# A nanobody against the proline-rich face of FliW

This site on FliW, a flagellar assembly factor from Chloroflexota, poses a problem of fit. Its leucines, valines and prolines offer nonpolar surface but no side-chain hydrogen bonds, so a binder must match their shape and find polar partners in exposed backbone and neighboring loop residues.

Target sequence: MQRCDDPTVTLPAKEPSAMPNQLLERSLELTFPEGLVGYPEWSRFILEELPDGGPVAMLQSQDVEEISFLVTVPRLVCPSYAFDTPASVRQLLGLSAGQDPAALCMLVVRQDPLVITANLLGPLLYNPATGLAYQLVLSSSTYSAQHPVVPRGPGSRGD

Starting nanobody (VHH): QVQLQESGGGLVQPGGSLRLSCAASGSISSINLVGWYRQAPGKQREPVAISLSERLTVYAEPVKGRFTISRDNAQNKVYLQMNSLKPEDTAVYYCWLLDSESGRSSWGQGTQVTVSS

Predicted complex (target, then binder):
């Protein structure tokens, strides 16, 4: 059973990505050879760092100009976030033995009421060295596709 | 661990303006999320403005166009400029920060804003 806010869970000190809770500072071309879940034709993206270098970035489709997503680092919103990357996915990403992929999650913003959620069920994994990426569905986990990024008040239950 | 202290609340007439300030005890950097929440009498605390970065801000629909969140990372401050205030904006306003290193939320103690009808 996986819980984002369990204070007794210790995250691995040595983590999956080269930089803790930060995205790359520059644009990076990402190729999803199998596309996104539900959209296999959306395979080419640019991961664009926002001008101030914050942890939220834009994932801009090169296939469909009007398609873009806000993304962030999953551990920012769920410090205990952890999962095993299947061997087939590691191979697809071109990861070296012992190398972990970088991970992103998509954000959804609603403004009435103001709600920001992260898709922790379907992280985007990538290898910065190869530019290869893959959306992994954590179907055996209890992670939410609508995990609250901002708290909603006392006893928030925004899953 | 960052500590937050709000100031700038008070009593204002409808249509007036206030500027709230939040001082942080530690560094506020571009990798932190910061925001303002409010809690009206008898209601749950709700977000009104969130800064996802220094240039990417989102607002609750009732305050959009009237409130502006900003931050001064060099002085470790977060601001909320509130214009065209309405009686419905009466609430205790709280500063919020999500610490990117620990993943934990920090809250201020709140400042009262009262818009008299």
């Amino acid at each position: 059973m996986q819980r984002c806010d369990d204070p007794t869970v210790t995250l691995p000190a040595k983590e999956p990505s080269a930089m803790p809770n930060q995205l790359l500072e520059r644009s990076l071309e990402l190729t999803f050879p199998e596309g996104l879940v539900g959209y296999p034709e959306w395979s080419r993206f640019i991961l664009e760092e926002l001008p101030d270098g914050g942890p939220v970035a834009m994932l801009q489709s090169q296939d469909v100009e009007e398609i873009s997503f806000l993304v962030t680092v999953p551990r920012l919103v769920c410090p205990s976030y952890a999962f095993d990357t299947p061997a087939s996915v590691r191979q697809l990403l071109g990861l070296s033995a012992g190398q972990d992929p970088a991970a992103l999650c998509m954000l959804v913003v609603r403004q009435d009421p103001l709600v920001i959620t992260a898709n922790l069920l379907g992280p985007l994994l990538y290898n910065p060295a190869t530019g290869l990426a893959y959306q992994l569905v954590l179907s055996s986990s209890t992670y939410s596709a609508q995990h609250p990024v901002v708290p909603r008040g006392p006893g928030s239950r925004g899953d | 661990q960052v500590q937050l202290q709000e100031s700038g609340g008070g009593l204002v007439q409808p249509g007036g303006s206030l500027r709230l300030s939040c001082a942080a005890s530690g560094s506020i950097s571009s990798i932190n999320l910061v925001g303002w929440y409010r809690q009206a009498p008898g209601k749950q605390r709700e977000p009104v403005a969130i800064s996802l970065s220094e240039r990417l801000t989102v607002y609750a629909e009732p305050v959009k166009g009237r409130f502006t969140i900003s931050r001064d990372n060099a002085q470790n401050k977060v601001y909320l400029q509130m214009n065209s205030l309405k009686p419905e904006d009466t609430a205790v306003y709280y500063c919020w920060l999500l610490d990117s290193e620990s993943g934990r939320s920090s809250w201020g103690q709140g400042t009262q804003v009262t818009v008299s009808s």

All structures and outcomes described here are a structural model's predictions, plausible but never verified by measurement. Numbering runs sequentially along each chain and follows no antibody scheme. Every candidate carried changes to the binder and was built on, and compared with, the running best.

## CDR1 and its neighbors in CDR2 and CDR3

The first candidate combined Ile31Val and Leu52Pro. Binder Ile31 had rested on target Pro55, while Leu52 had grazed target Pro55, Val56 and Ile116. With these changes, predicted affinity fell sharply. No reliable binding pose emerged. Proline restricts the backbone and may have distorted CDR2, although its effect could not be separated from the shortening at position 31.

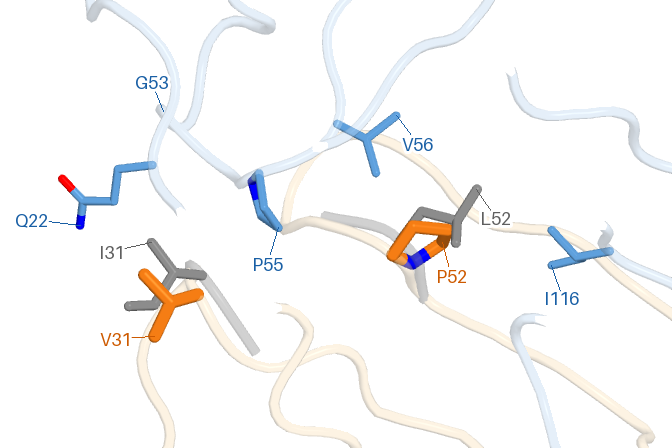
Ile31Val and Leu52Pro laid onto the earlier pose near target Pro55, Val56 and Ile116, with old side chains gray, new ones orange and target residues blue. Throughout, dashed lines are the polar contacts of just the one model drawn; some don't hold up in repeat predictions, and the text doesn't count them.

Leu52Val was tried with Gly103Trp, the latter at a CDR3 glycine that had lightly touched target Leu76 and Pro79. Binding dropped steeply, per the model, and the binder could not be placed with confidence. Tryptophan may have crowded the site, or valine may have fitted CDR2 poorly.

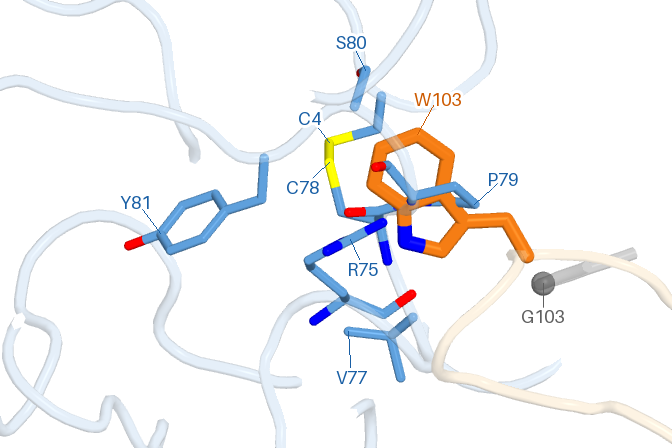
Gly103Trp laid onto the earlier pose, beside target Arg75, Cys78, Pro79 and Tyr81.

Ile28Val altered a CDR1 residue with no lasting target contact, and Leu33Ala trimmed one that had leaned on target Leu76. With both, the binder was predicted to grip far worse. Neither new residue held a contact, and the pose shifted: binder Tyr37 lost its hydrogen bond and packing with target Pro151, and binder Ile50 left target Val150. Alanine was perhaps too short to support that arrangement.

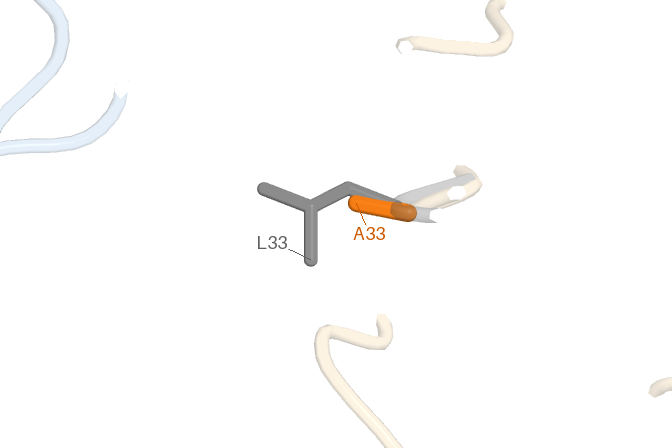
Leu33Ala, with the old binder laid onto the new pose and no target residue near enough to draw.

Ile31His, Leu33Tyr and Leu52Phe put rings where the binder had met target Pro55, Leu76 and the Val56 region, respectively. Our calculations indicated that the set disfavored complex formation. His31 only skimmed the target's Pro55 loop, but Tyr33 packed against target Pro55, Val56 and Val149 and hydrogen-bonded to Thr72, while Phe52 reached target Val56, Leu107 and Ile116. Farther away, binder Glu61 and Lys64 lost their hydrogen bonds to target Gln111, so accommodating the rings may have cost more than it gained.

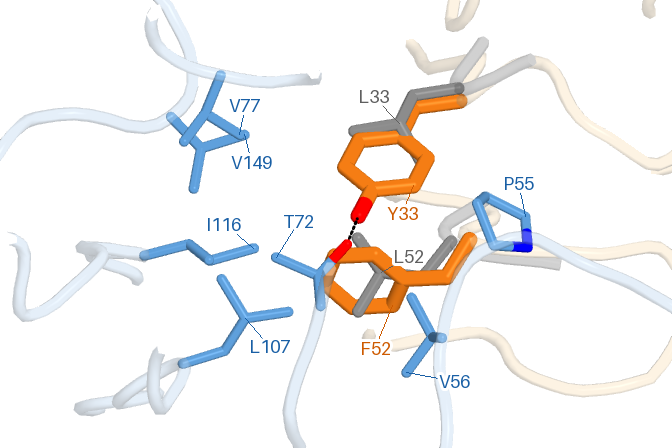
Leu33Tyr and Leu52Phe among target Pro55, Val56, Thr72, Leu107, Ile116 and Val149.

## CDR2 and the flanks of CDR3

Ser53Lys, Val58Ile and Ser105Arg came together. Binder Ser53 had hydrogen-bonded to target Asp52, Val58 had sat on target Val109 and Leu114, and Ser105 had brushed target Pro151. So modified, the binder lost much of its predicted affinity. There was no dependable pose to explain why, but placing a positive charge near an aspartate was evidently not enough to carry the set.

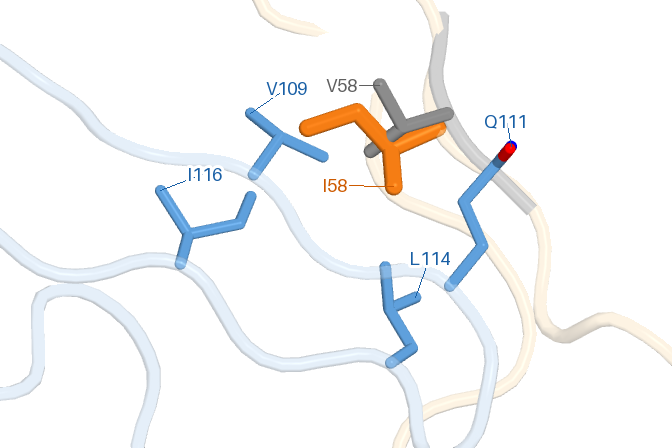
Val58Ile laid onto the earlier pose, facing target Val109, Gln111, Leu114 and Ile116.

Leu52Val was tried again, now with Leu98Trp, replacing the lightly engaged CDR2 leucine and a CDR3 leucine that had lain against target Leu76. Modelled binding dropped a long way, leaving no trustworthy pose. Both candidates with Val52 also carried a new tryptophan, so either the branched valine or the added bulk could have been responsible.

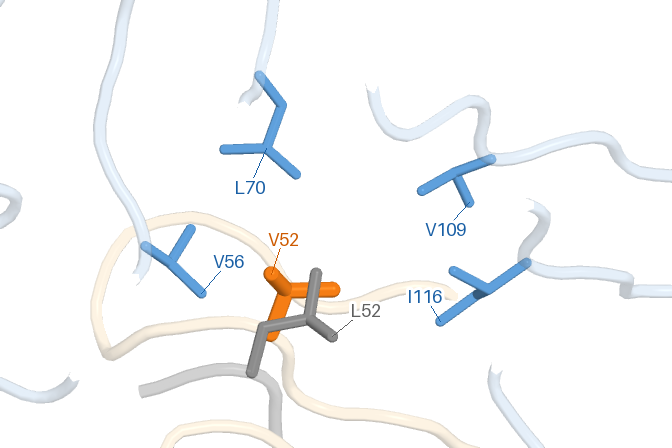
Leu52Val with target Val56, Leu70, Val109 and Ile116.

Tyr59Phe was paired with Gly103Ser. Binder Tyr59 had made a backbone hydrogen bond to target Gln111, and Gly103 had only skirted target Leu76 and Pro79. This binder was predicted to grip better, and it became the running best. Phe59 kept the backbone bond, which needs no ring hydroxyl. Ser103 hydrogen-bonded to the backbone of target Leu76 and packed against Pro79, while binder Leu52 settled onto target Val56. A small polar side chain plausibly suited this exposed backbone, though neither change was tested alone.

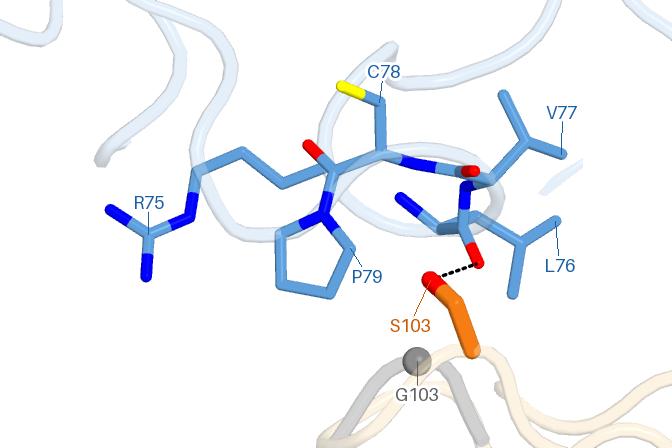
Gly103Ser beside the target stretch from Arg75 to Pro79.

## Binder position 33 and the CDR2 strand

Leu33Asp and Arg55Leu replaced residues that had packed against target Leu76 and Pro51, respectively. Calculations indicated that the pair strongly disfavored the complex. The binder adopted a different pose, with Asp33 just reaching target Val109 and Leu55 on target Ile116. Burying a carboxylate against leucine is costly, which may have made the earlier pose untenable.

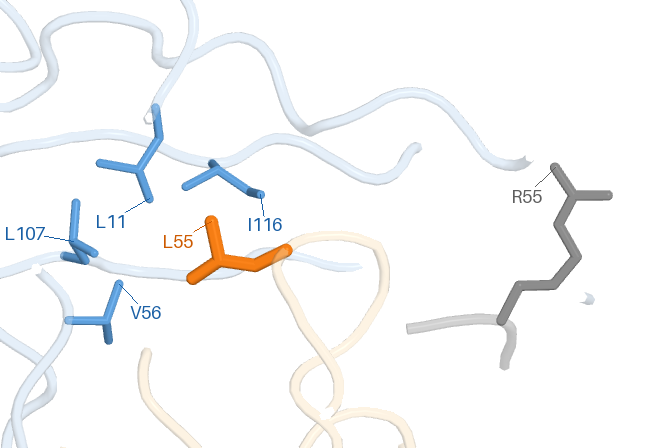
Arg55Leu near target Leu11, Val56, Leu107 and Ile116, with the old binder laid onto the new pose.

The binder was next modified through Leu33Met, Leu56Asn and Val58Asn. Leu33 had touched target Leu76, Leu56 had covered target Leu50 and Leu70, and Val58 had covered target Val109, Leu114 and Ile116. Computed affinity fell heavily. In a different pose, Met33 met target Leu70, Asn58 met target Pro51, and Asn56 had no stable partner. Making both CDR2 positions polar may have removed too much nonpolar surface in this background.

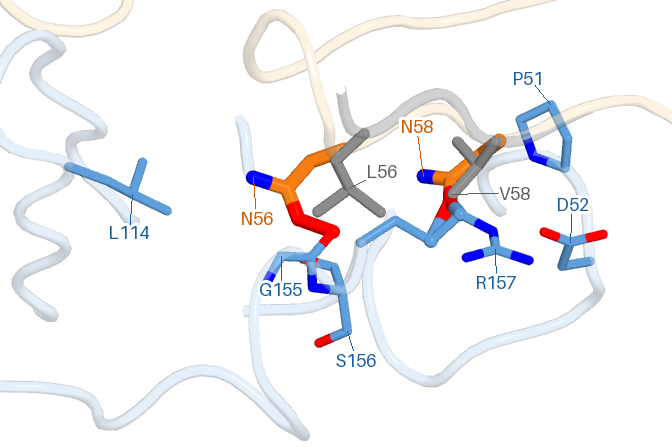
Val58Asn and Leu56Asn with target Pro51, Asp52, Leu114 and Ser156, the old binder laid onto the new pose.

Leu33Met and Leu56Asn were then tried at the same two leucines, leaving binder Val58 intact. Binding dropped in the model, though less severely. Met33 packed against target Leu76 and Val149, Asn56 kept target Leu70 but lost Leu50, and binder Lys64 lost its bond to target Gln111. The comparison suggested that Val58 had helped preserve the pose in this setting.

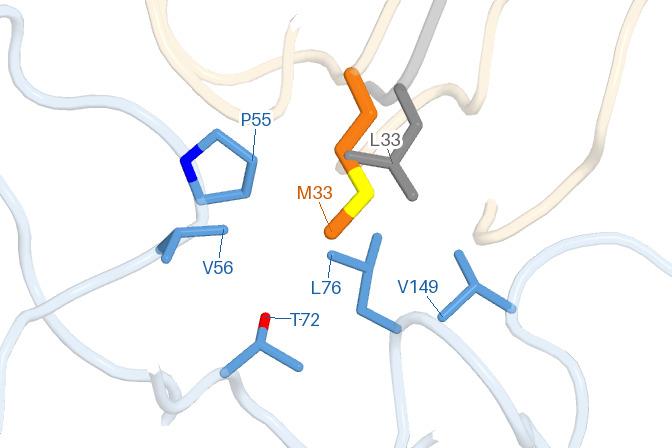
Leu33Met among target Pro55, Val56, Thr72, Leu76 and Val149.

Another candidate joined Leu33Met and Val58Asn to Ser53Ala. In the running best, Ser53 lay against target Leu50, with Leu33 on target Leu76 and Val58 on the patch around target Val109. The binder's expected grip improved, and all three changes were carried forward. Met33 and Ala53 made only glancing contacts, while Asn58 stayed on target Val109 and Leu114. Binder Tyr37 moved from target Pro151 to Val150, binder Ile50 moved from target Val150 to Leu114, and binder Leu52 gained target Ile116. The benefit may have come from this wider repacking, which could not be assigned to one change.

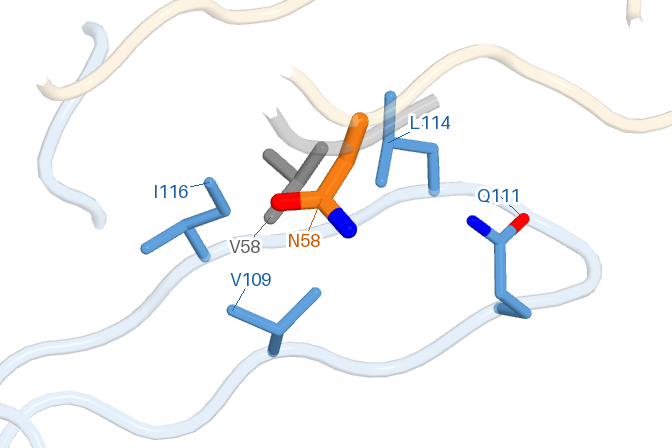
Val58Asn against target Val109, Gln111, Leu114 and Ile116.

## The edges of CDR2 and CDR3

Phe59Tyr restored the hydroxyl on a residue whose backbone had bonded to target Gln111, and Ser105Asn enlarged one that had grazed target Pro151. By our calculations, complex formation was much less favored. The pose shifted, taking Tyr59 away from target Gln111, while Asn105 hydrogen-bonded to target Glu65, Glu66 and Ser68. Binder Asn58 and Trp96 lost target Leu114 and Val150, respectively, and the new bonds apparently failed to repay that packing.

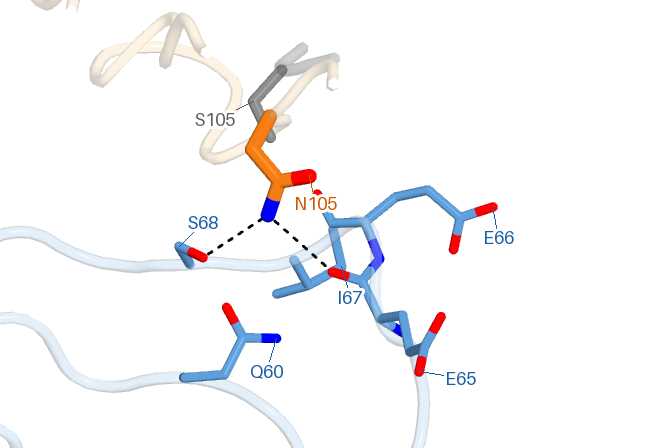
Ser105Asn near target Glu65, Glu66 and Ser68, with the old binder laid onto the new pose.

Leu56Asn returned alongside Arg104Glu. Binder Leu56 had still covered target Leu50 and Leu70, whereas Arg104 had no persistent contact. Through these changes predicted affinity rose, giving a new running best. Asn56 only brushed those leucines, and Glu104 found no steady partner. Binder Ile50 regained target Val150 and binder Trp107 bonded to the backbone of target Arg152, although binder Ser103 lost its hydrogen bond and its packing on target Pro79. The changed residues' own contacts did not explain the gain.

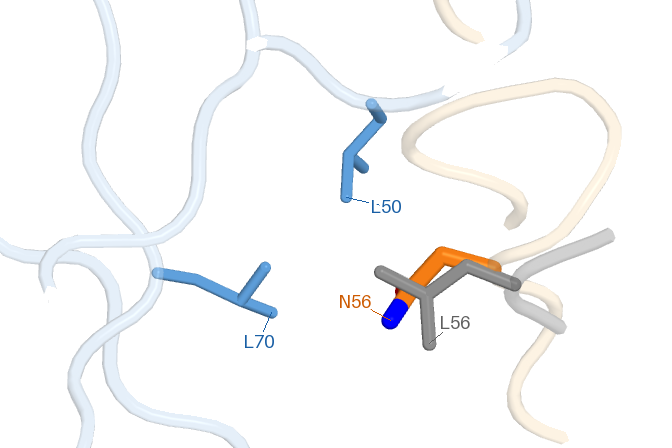
Leu56Asn beside target Leu50 and Leu70.

## The surface around target Pro55 and Val56

Asn32Leu was tried with Glu101His. Binder Asn32 had rested on target Pro55, and Glu101 had lacked a regular partner. Binding dropped, according to the model. Leu32 kept target Pro55 and added Leu76, while His101 remained unengaged. However, binder Ser100 lost target Pro55 and binder Trp107 lost its bond to target Arg152, suggesting that the added contact came at the expense of others.

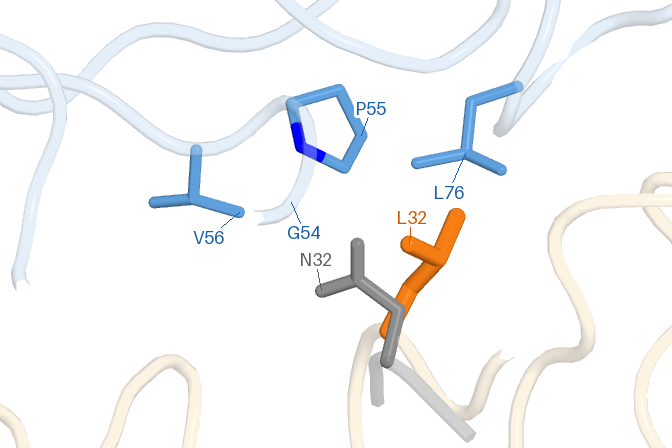
Asn32Leu with target Gly54, Pro55, Val56 and Leu76.

Met33Val and Leu52Tyr changed a methionine in light contact with target Val56, Thr72, Leu76 and Val149, and a leucine seated on target Ile116. With them, the predicted grip was far weaker, and no convincing pose remained. Tyrosine may have been too large for that nonpolar patch, or valine too short at position 33.

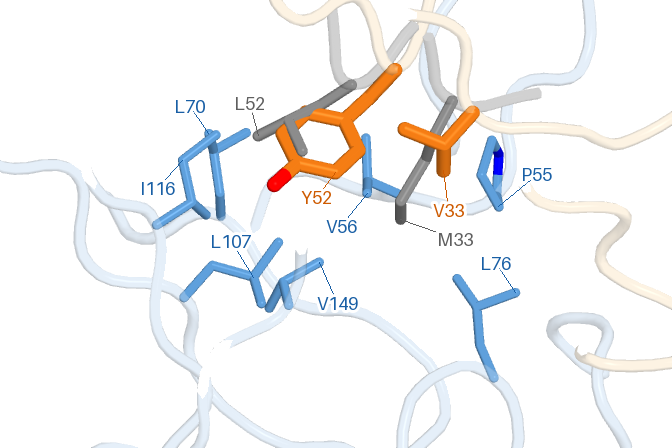
Leu52Tyr and Met33Val amid target Val56, Leu70, Leu76, Leu107, Ile116 and Val149.

Met33His replaced the same loosely engaged methionine, and Glu101Met replaced the glutamate that lacked a target partner. The calculations indicated that this pair greatly disfavored binding. His33 packed against target Val56 and Met101 grazed target Asn21, but the pose shifted. Binder Asn32 and Glu54 lost their packing on target Pro55 and Asp52, and binder Trp107 lost its bond to target Pro151. As with tyrosine, a rigid ring at position 33 may have disturbed contacts elsewhere.

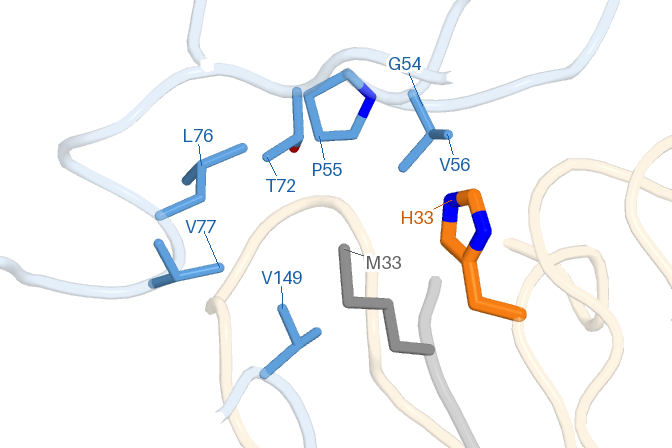
Met33His among target Pro55, Val56, Thr72, Leu76 and Val149.

## The whole interface

The best design carried Leu33Met, Ser53Ala, Leu56Asn, Val58Asn, Tyr59Phe, Gly103Ser and Arg104Glu. It was predicted to bind far better than the starting nanobody, with a confidently modelled interface.

Final sequence: QVQLQESGGGLVQPGGSLRLSCAASGSISSINMVGWYRQAPGKQREPVAISLAERNTNFAEPVKGRFTISRDNAQNKVYLQMNSLKPEDTAVYYCWLLDSESSESSWGQGTQVTVSS

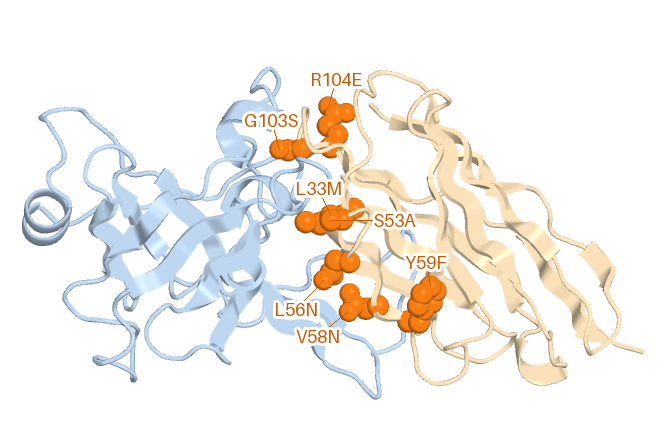
The final complex, with the target pale blue, the binder pale orange and side chains that differ from the start as orange spheres.

The predictions favored keeping a largely nonpolar core. Binder Pro47, Ile50 and Leu52 covered target Leu114 and Ile116. The binder's aromatic Tyr37, Trp96 and Trp107 lined the target stretch from Val150 to Pro154, with Trp107 also bonding to its backbone. Binder Asn32, Leu98 and Ser100 held target Pro55 and Leu76, and the backbones of binder Glu54 and Phe59 bonded to target Asp52 and Gln111.

Around that core, the predictions favored leucine at binder position 52, leucine or flexible methionine at 33, and small side chains at 53 and 103. Asparagine at 56 and 58 depended on context: together with Met33, it was strongly disfavored in one background yet present in the best design, alongside Ala53 and Glu104. Because changes always came in groups, the cautions are tentative. The predictions argued against short, charged or aromatic residues at 33, replacing Leu52, tryptophan at 98 or 103, and new local contacts that pull the binder off its established packing.